Editing a minibinder against NrdR

The binder covers a largely helical surface of NrdR, a bacterial transcriptional repressor. Leucine, isoleucine, valine and aromatic side chains lie along these helices, among lysines and arginines, and the site extends onto neighboring loops and a strand. The binder is a three-helix design of 72 residues. All structures here are modeled, so every effect on binding is a prediction, not a measurement.

Target sequence: MKCPYCSSPDSRVINSRPSDDGASIRRRRECLTCTRRFTTYERAQLEPLMVVKRSGVREAFNPDKLLRGLALASEKRPVEEAALRTFAYSFEDEVQGGEIPTEEIGRRAMTFLRPLDDVAYIRFASVYRDFDSLERFIEEIRGLKGHEDEAPKSDPA

Starting binder: QSYRELFYEYFERRVRRRYRALKEALARDPGDELLAEVAEAFRELLNEKAPEFAEAFDDQYDRDELERKLAQ

Predicted starting complex, target first:
């Protein structure tokens, strides 16, 4: 632990105790070089879920960014913000192994929105899916009406 | 031109093309209530929320991919 006063890496722990919230360990330290005392906090760090971009670049998953996209897609629609938040923040708990393709994030979000609201679904899908043509885009919208009365279509989108 | 500006240009172009397709489909079938709702939602997106919507999704493509899509 680097001393905040003299930058020495050498210190000893004088005492330790859980912080008031129980989420960290508060440690009182003494620098072995300059003898000054300071306090440190030790917390568990969750390993972030890594998103793999189409280019192969890896970045940490950001649930607030996903939530913002879902909320914008659902604006003025009868979709509860709490449901969007629960979905966005539960994402890391559901994906084991630490990596997920960007395309899979979009696919799961579309699966989540599809039974909730047709307009929100299409608005979101307009970003995450490259439809082969504008005709395919229109066909996707018309296929949503069929889901209300019939079994899902067998053809992929 | 920054990555963010390239993405906004691509995103706006995509939404505008789809909005035009929605309006054309609605003109051929003016009683289609779902098409009408989606078209209004895209009109609002173009007029009011396109930058915010694009910002939420601006990390989907790398720069080279965006440049290729814009060249089309």
């Amino acid at each position: 632990m680097k001393c905040p006063y003299c930058s020495s890496p050498d210190s000893r722990v004088i005492n330790s105790r859980p912080s008031d919230d129980g989420a960290s360990i508060r440690r009182r330290r003494e620098c072995l070089t300059c003898t000054r005392r300071f306090t440190t906090y030790e917390r568990a760090q969750l390993e972030p879920l890594m998103v793999v971009k189409r280019s192969g670049v890896r970045e940490a998953f950001n649930p607030d960014k996903l939530l913002r996209g879902l909320a914008l897609a659902s604006e003025k629609r009868p979709v509860e913000e709490a449901a969007l938040r629960t979905f966005a923040y539960s994402f890391e708990d559901e994906v084991q192994g630490g990596e997920i393709p960007t395309e899979e994030i979009g696919r799961r979000a579309m699966t989540f929105l599809r039974p909730l609201d047709d307009v929100a679904y299409i608005r979101f899908a307009s970003v995450y899916r490259d439809f082969d043509s504008l005709e395919r885009f229109i066909e996707e919208i018309r296929g949503l009406k069929g889901h209300e009365d019939e079994a899902p279509k067998s053809d992929p989108a | 031109q920054s990555y963010r500006e390239l993405f906004y240009e691509y995103f706006e172009r995509r939404v505008r093309r789809r909005y035009r397709a929605l309006k054309e489909a609605l003109a051929r079938d003016p009683g289609d209530e779902l098409l009408a709702e989606v078209a209004e939602a895209f009109r609002e997106l173009l007029n009011e929320k396109a930058p915010e919507f694009a910002e939420a999704f601006d990390d989907q493509y790398d720069r080279d991919e965006l440049e290729r899509k814009l060249a089309q």

The first trial is E67->R, in the binder's third helix, where the glutamate has no lasting contact with NrdR. After this edit, the predicted affinity is much lower. The variant cannot be placed reliably on the target, and the contacts offer no explanation. The starting design remains the running best.

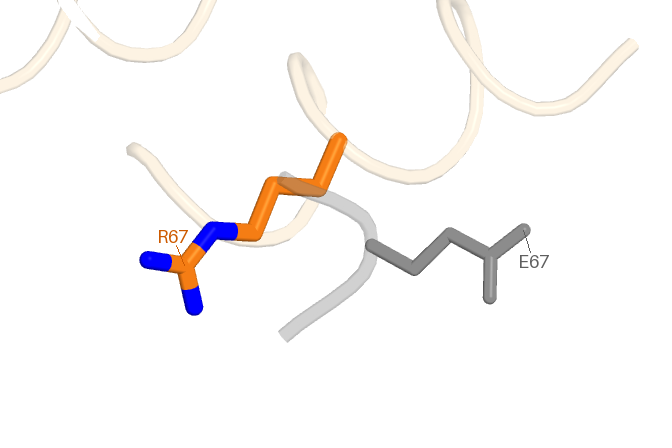
E67->R laid onto the earlier pose, with the old side chain gray and the new one orange; target residues, blue in other close-ups, are too distant to appear. Each close-up shows one of several predicted models, with close polar atoms joined by dashes; some don't hold up in repeat predictions, and the text doesn't count them.

Next, D62->T is examined, in the loop after the binder's second helix, where the aspartate rests against target S55. Predicted binding is essentially unaffected. Threonine makes the same contact, which suggests that it needs no negative charge. The edit is not kept.

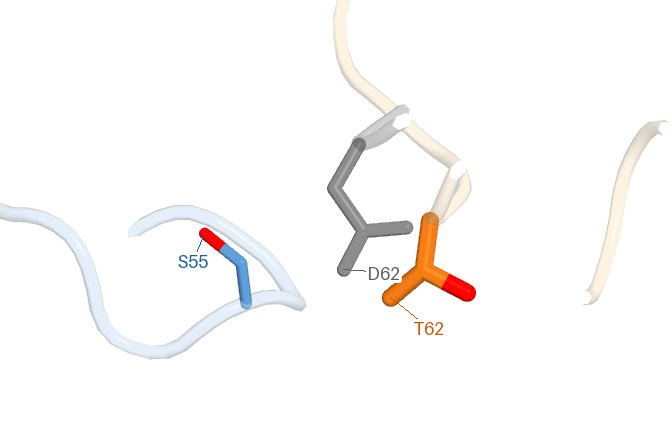
D62->T beside target S55.

D32->K/D59->S changes two loop aspartates. Binder D32 forms salt bridges with target R142 and K145, while binder D59 pairs with target K53 and K65, close to target E59. This variant is predicted to bind far more weakly than the running best. No dependable bound arrangement emerges. A lysine facing two positive side chains is a plausible cause, although the two edits cannot be separated here.

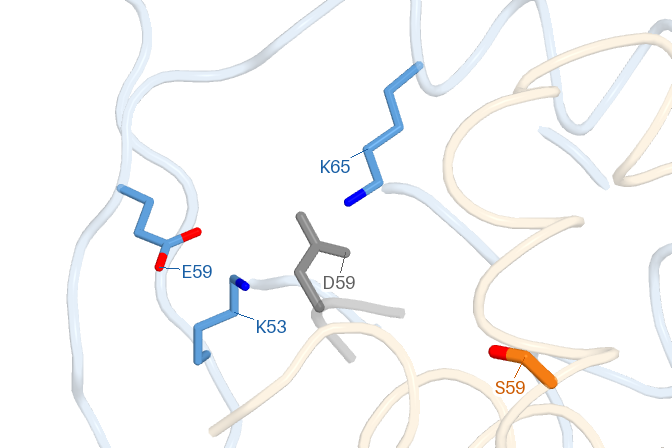
D59->S laid onto the earlier pose, with target K53, E59 and K65.

E44->W replaces a glutamate in the second helix that forms a salt bridge with target K76. After the edit, the computed affinity is about the same. Tryptophan lies against target E75 and R123, and binder K49 loses its salt bridge to E75. The new packing may simply offset the lost charge pairs. Glutamate stays.

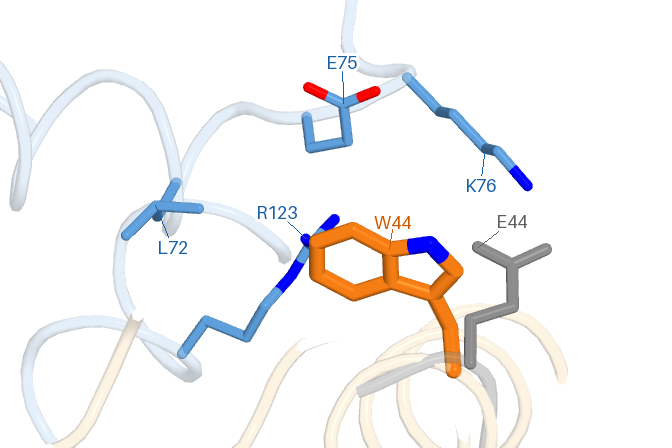
E44->W among target L72, E75, K76 and R123.

R14->K alters the first helix, where the arginine hydrogen-bonds to the backbone of target S126 and V127 and pairs with target D130. Modeled binding is little affected. Lysine keeps the V127 bond and the salt bridge, so the bond to S126 seems dispensable. The running best retains arginine.

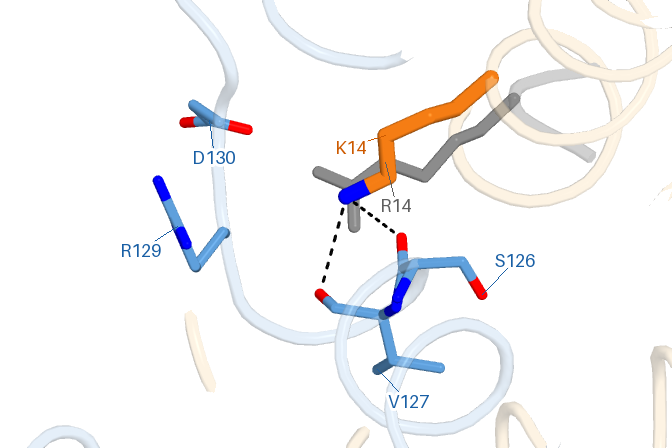
R14->K with target S126, V127, R129 and D130.

In A21->V/L35->D, the alanine of the first helix touches target L134, and the leucine of the second touches target I141. The variant is expected to bind much more weakly than the running best, and it finds no convincing position on NrdR. Burying a carboxylate against isoleucine is probably costly, though the larger valine could also contribute.

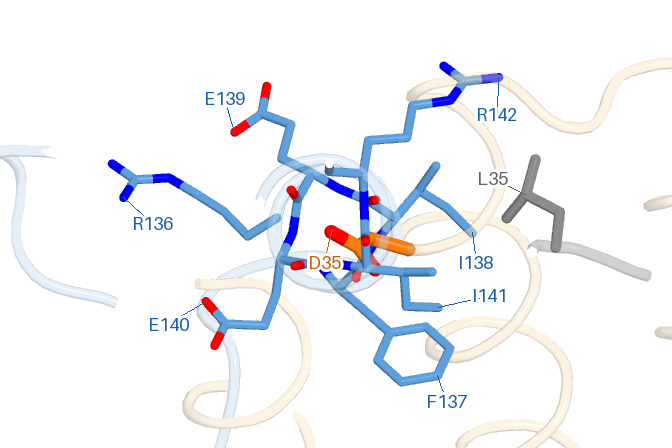
L35->D laid onto the earlier pose, near target F137, I138, I141 and R142.

E44->D shortens the acidic side chain that pairs with target K76. With this edit, the predicted affinity is roughly unchanged. Aspartate still reaches the lysine, so the salt bridge apparently tolerates either length. The edit is not carried forward.

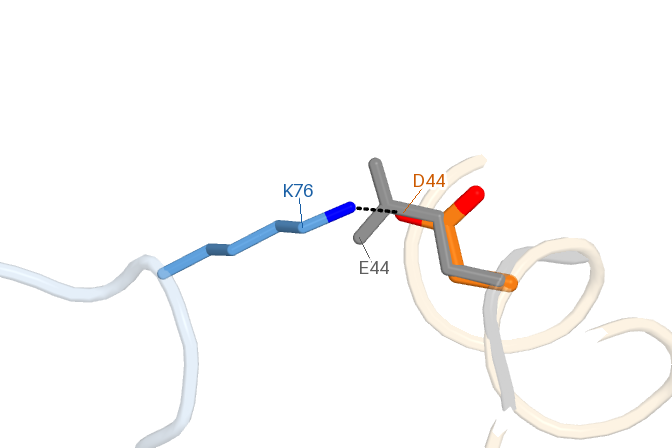
E44->D beside target K76.

F53->L concerns a ring in the second helix that sits against target L72, A73, R123 and V127. Predicted binding is diminished by it. Leucine holds on to L72 and V127 but no longer reaches A73 or R123. Being hydrophobic seems insufficient here, since the smaller side chain covers less of the surface.

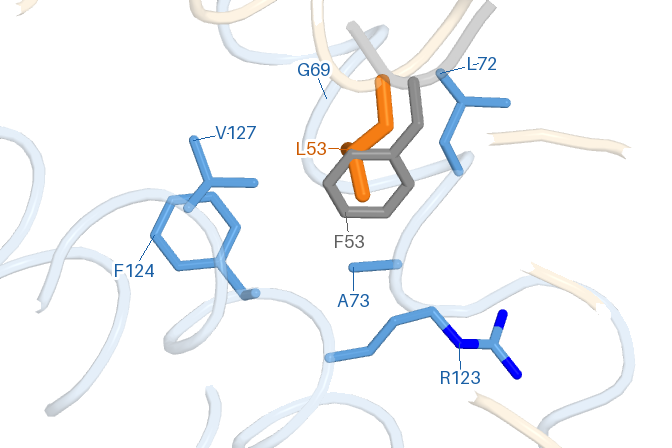
F53->L with target L72, A73, R123 and V127.

F42->K replaces another ring of that helix, one nestled among target I122, R123, S126 and F137. This variant is expected to show far weaker binding than the running best. It has no well-defined bound position. Lysine probably fits poorly because it gives up aromatic packing and brings a positive charge into a largely nonpolar site next to an arginine.

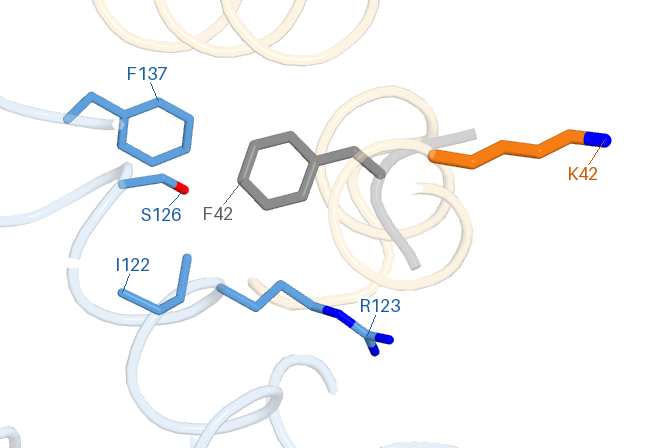
F42->K laid onto the earlier pose, with target I122, R123, S126 and F137.

F11->L/D32->N combines an edit at a first-helix ring touching target V127 with one at the aspartate paired with target R142 and K145. After both, the computed affinity is lower. Leucine still meets V127, asparagine only grazes K145, and binder A21 gains contact with target I138. The lost salt bridges are the likelier cause, but the smaller side chain at position 11 may share in it.

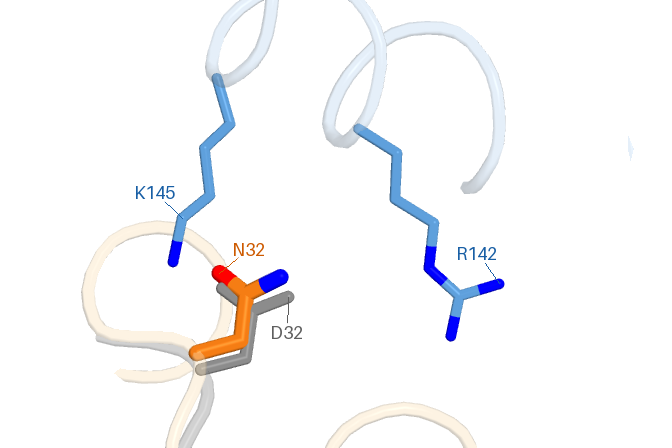
D32->N with target R142 and K145.

Here R18->L is examined. This first-helix arginine hydrogen-bonds to the backbone of target S126 and R129 and lies against target S126, F131 and F137. Predicted binding is enhanced by the edit. Leucine gives up the hydrogen bonds but keeps contact with S126 and F137, and binder L45 now meets target R123. A compact nonpolar group may suit this aromatic neighborhood better than a charge that must shed water to enter it. The variant becomes the running best.

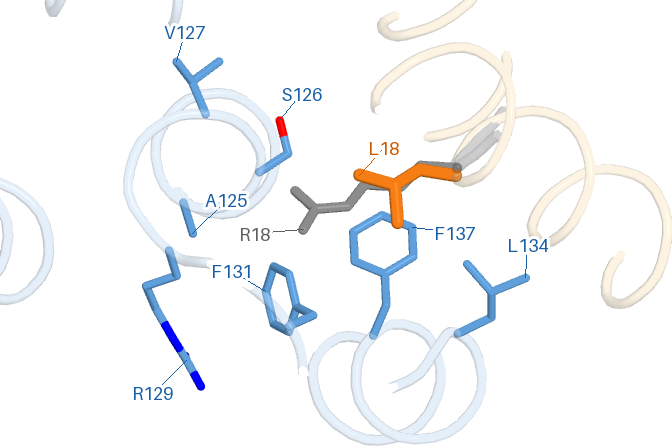
R18->L with target S126, R129, F131 and F137.

On that background comes F42->S/L45->W, both in the second helix. The phenylalanine contacts target I122, R123, S126 and F137, and the leucine touches R123. The variant is predicted to show weaker binding than the running best. Serine makes no lasting contact, while tryptophan lies against target L72, A73 and R123 and hydrogen-bonds to the L72 backbone. Binder F53 gains target G69 and F124, and binder F57 loses target G69 and V127. The added ring apparently does not make up for the one removed.

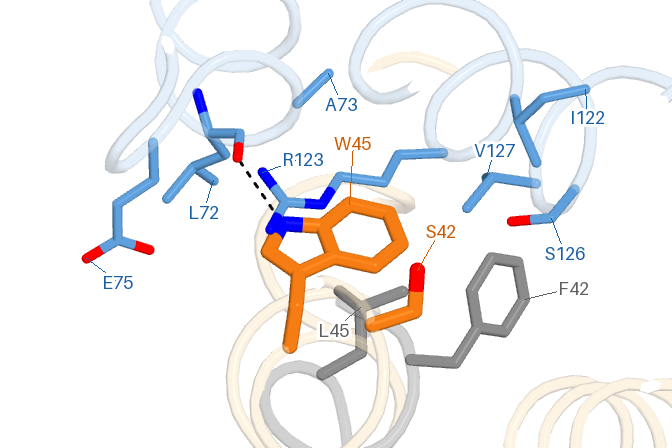
F42->S/L45->W with target L72, A73, I122, R123 and S126.

D58->F/Q60->V changes the loop after the second helix. The aspartate pairs with target K65, and the glutamine hydrogen-bonds to the backbone of target V127 and touches target Y128. After these edits, the predicted affinity is higher. Valine stays against Y128, while phenylalanine finds no consistent partner. A nonpolar neighbor may suit the tyrosine, but the contacts do not really explain the gain, and neither edit can be credited alone. Both join L18 in the running best.

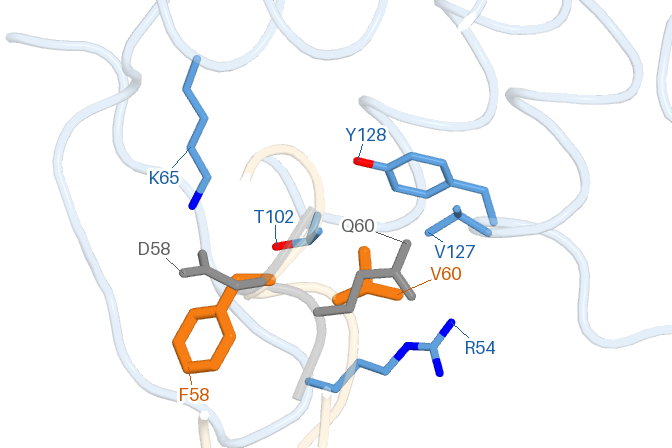
D58->F/Q60->V with target K65, V127 and Y128.

E33->R reverses a charge at the start of the second helix, where the glutamate has no regular partner on NrdR. Modeled binding is diminished by it. Arginine finds none either, yet binder K49 loses contact with target E75, and binder V60 with target Y128. Any effect is presumably indirect, perhaps through added positive charge near an already basic surface.

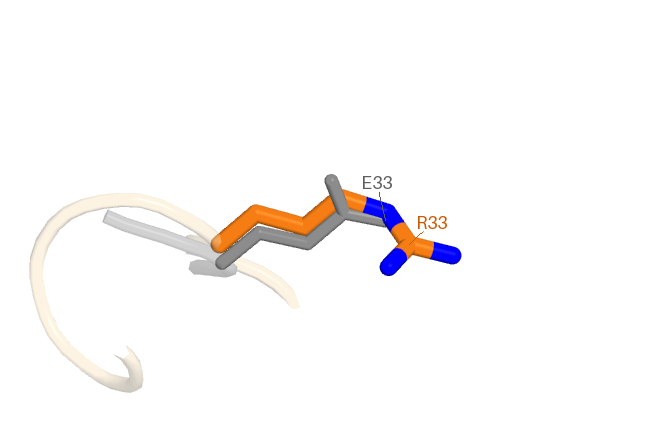
E33->R, with no target residue close enough to draw.

D59->G removes a loop side chain that, in the running best, pairs with target K65 but also lies near the like charge of target E59. This variant is predicted to show stronger binding than the running best. The glycine backbone hydrogen-bonds to target K53, while binder K49 loses contact with target E75. Relief of the repulsion and a more pliable loop could both help. The edit is carried forward.

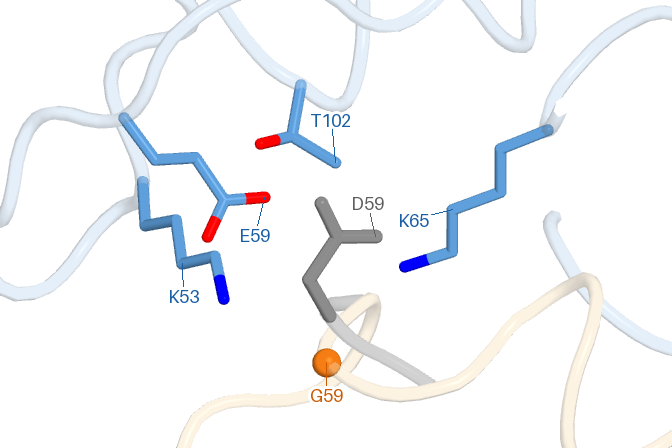
D59->G with target K53, E59, K65 and T102.

V38->T alters a second-helix valine that rests on target I141. After the edit, the computed affinity is much lower, and the binder can no longer be positioned with confidence. Threonine has nearly the shape of valine, so the likely problem is a hydroxyl where a methyl was buried, at the interface or within the binder itself.

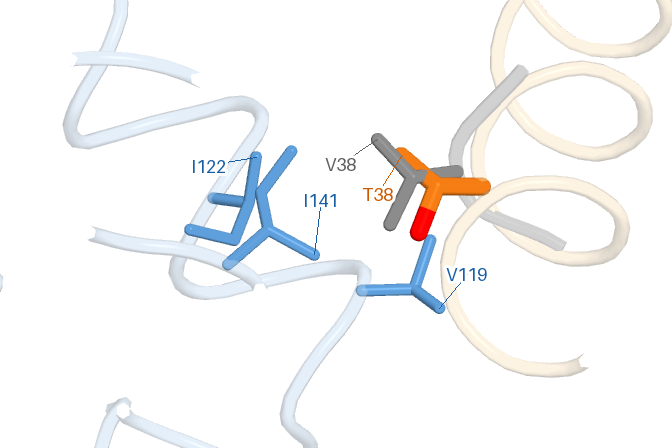
V38->T laid onto the earlier pose, with target V119, I122 and I141.

D62->T is now examined in the altered loop, where the aspartate touches target S55 and hydrogen-bonds to its backbone. Predicted binding is again largely unaffected. Threonine lies against target R54 and S55 without that hydrogen bond, binder L45 picks up target R123, and binder G59 loses its bond to target K53. The gains and losses seem to cancel, and aspartate stays.

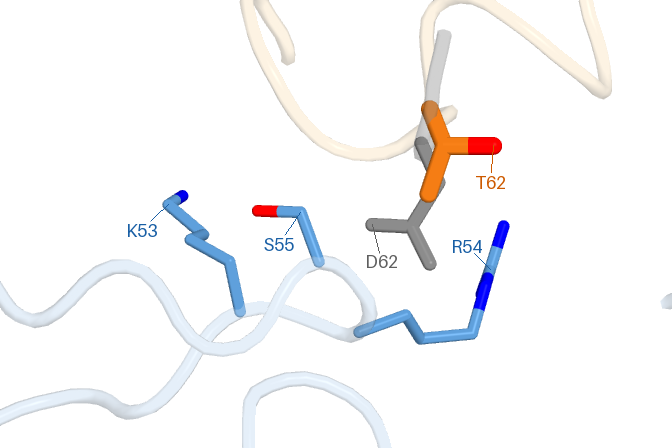
D62->T with target K53, R54 and S55.

E65->K reverses a third-helix charge that pairs with target R54 and sits near the negative target D130. The variant is expected to bind on par with the running best. Lysine pairs with D130 instead, and binder K69 loses its own salt bridge to that residue. This looks like an exchange of partners with no net benefit, and it is not kept.

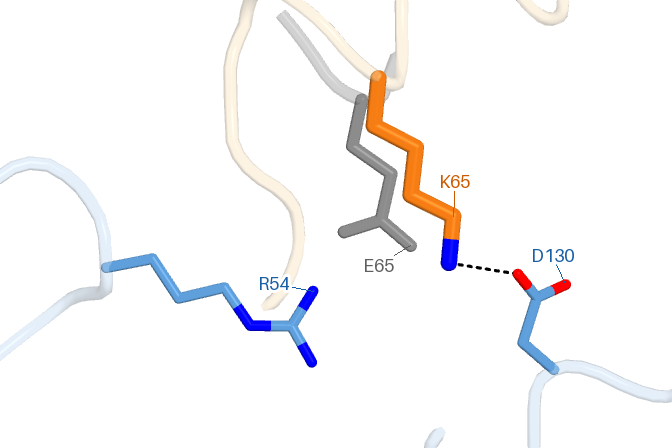
E65->K with target R54 and D130.

E44->Q neutralizes the glutamate that both lies against target K76 and pairs with its charge. After the edit, the predicted affinity is about the same. Glutamine keeps the packing without the salt bridge, and binder L34 loses contact with target L144. As with tryptophan here, the charge pair appears to matter little. The running best stands.

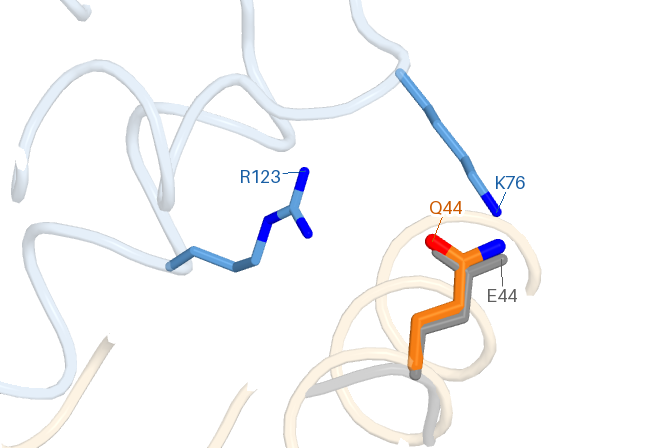
E44->Q with target K76 and R123.

The best design overall carries R18->L/D58->F/D59->G/Q60->V and is predicted to bind far better than the start, with a confidently modeled interface.

Final binder: QSYRELFYEYFERRVRRLYRALKEALARDPGDELLAEVAEAFRELLNEKAPEFAEAFFGVYDRDELERKLAQ

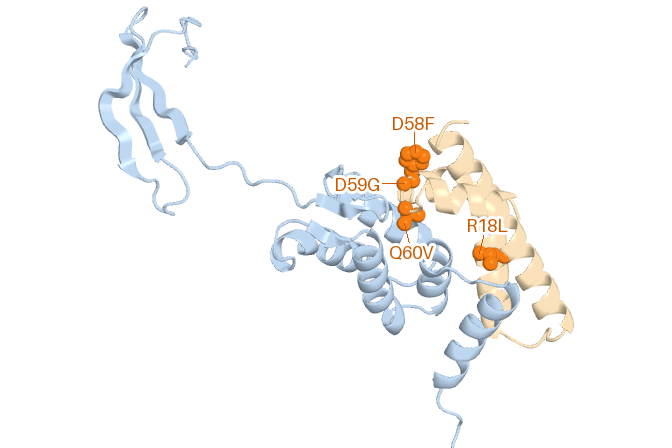
The final complex, with the target pale blue, the binder pale orange and the side chains that differ from the start as orange spheres.

The predictions favor a continuous nonpolar face against the NrdR helices. Its center is aromatic, with binder F42 against target R123, S126 and F137, and binder F53 across target L72, A73 and V127. Binder F57 extends this face, though it is untested. Aliphatic side chains suit the patch around target F137 and I141: leucine at binder position 18, valine at 38 and, judging from a paired edit, leucine at 35. Toward the edges, the models favor glycine at binder position 59, F58 and V60 taken together, and probably an acid at 32 facing target K145. Binder positions 14, 44, 62 and 65 tolerate the replacements tried, so a salt bridge alone does not mark a residue as important. The predictions argue against polar or charged groups in the nonpolar face, smaller side chains in place of the central rings, an acid beside target E59, and arginine in place of binder E33 or E67, even though neither glutamate steadily touches the target.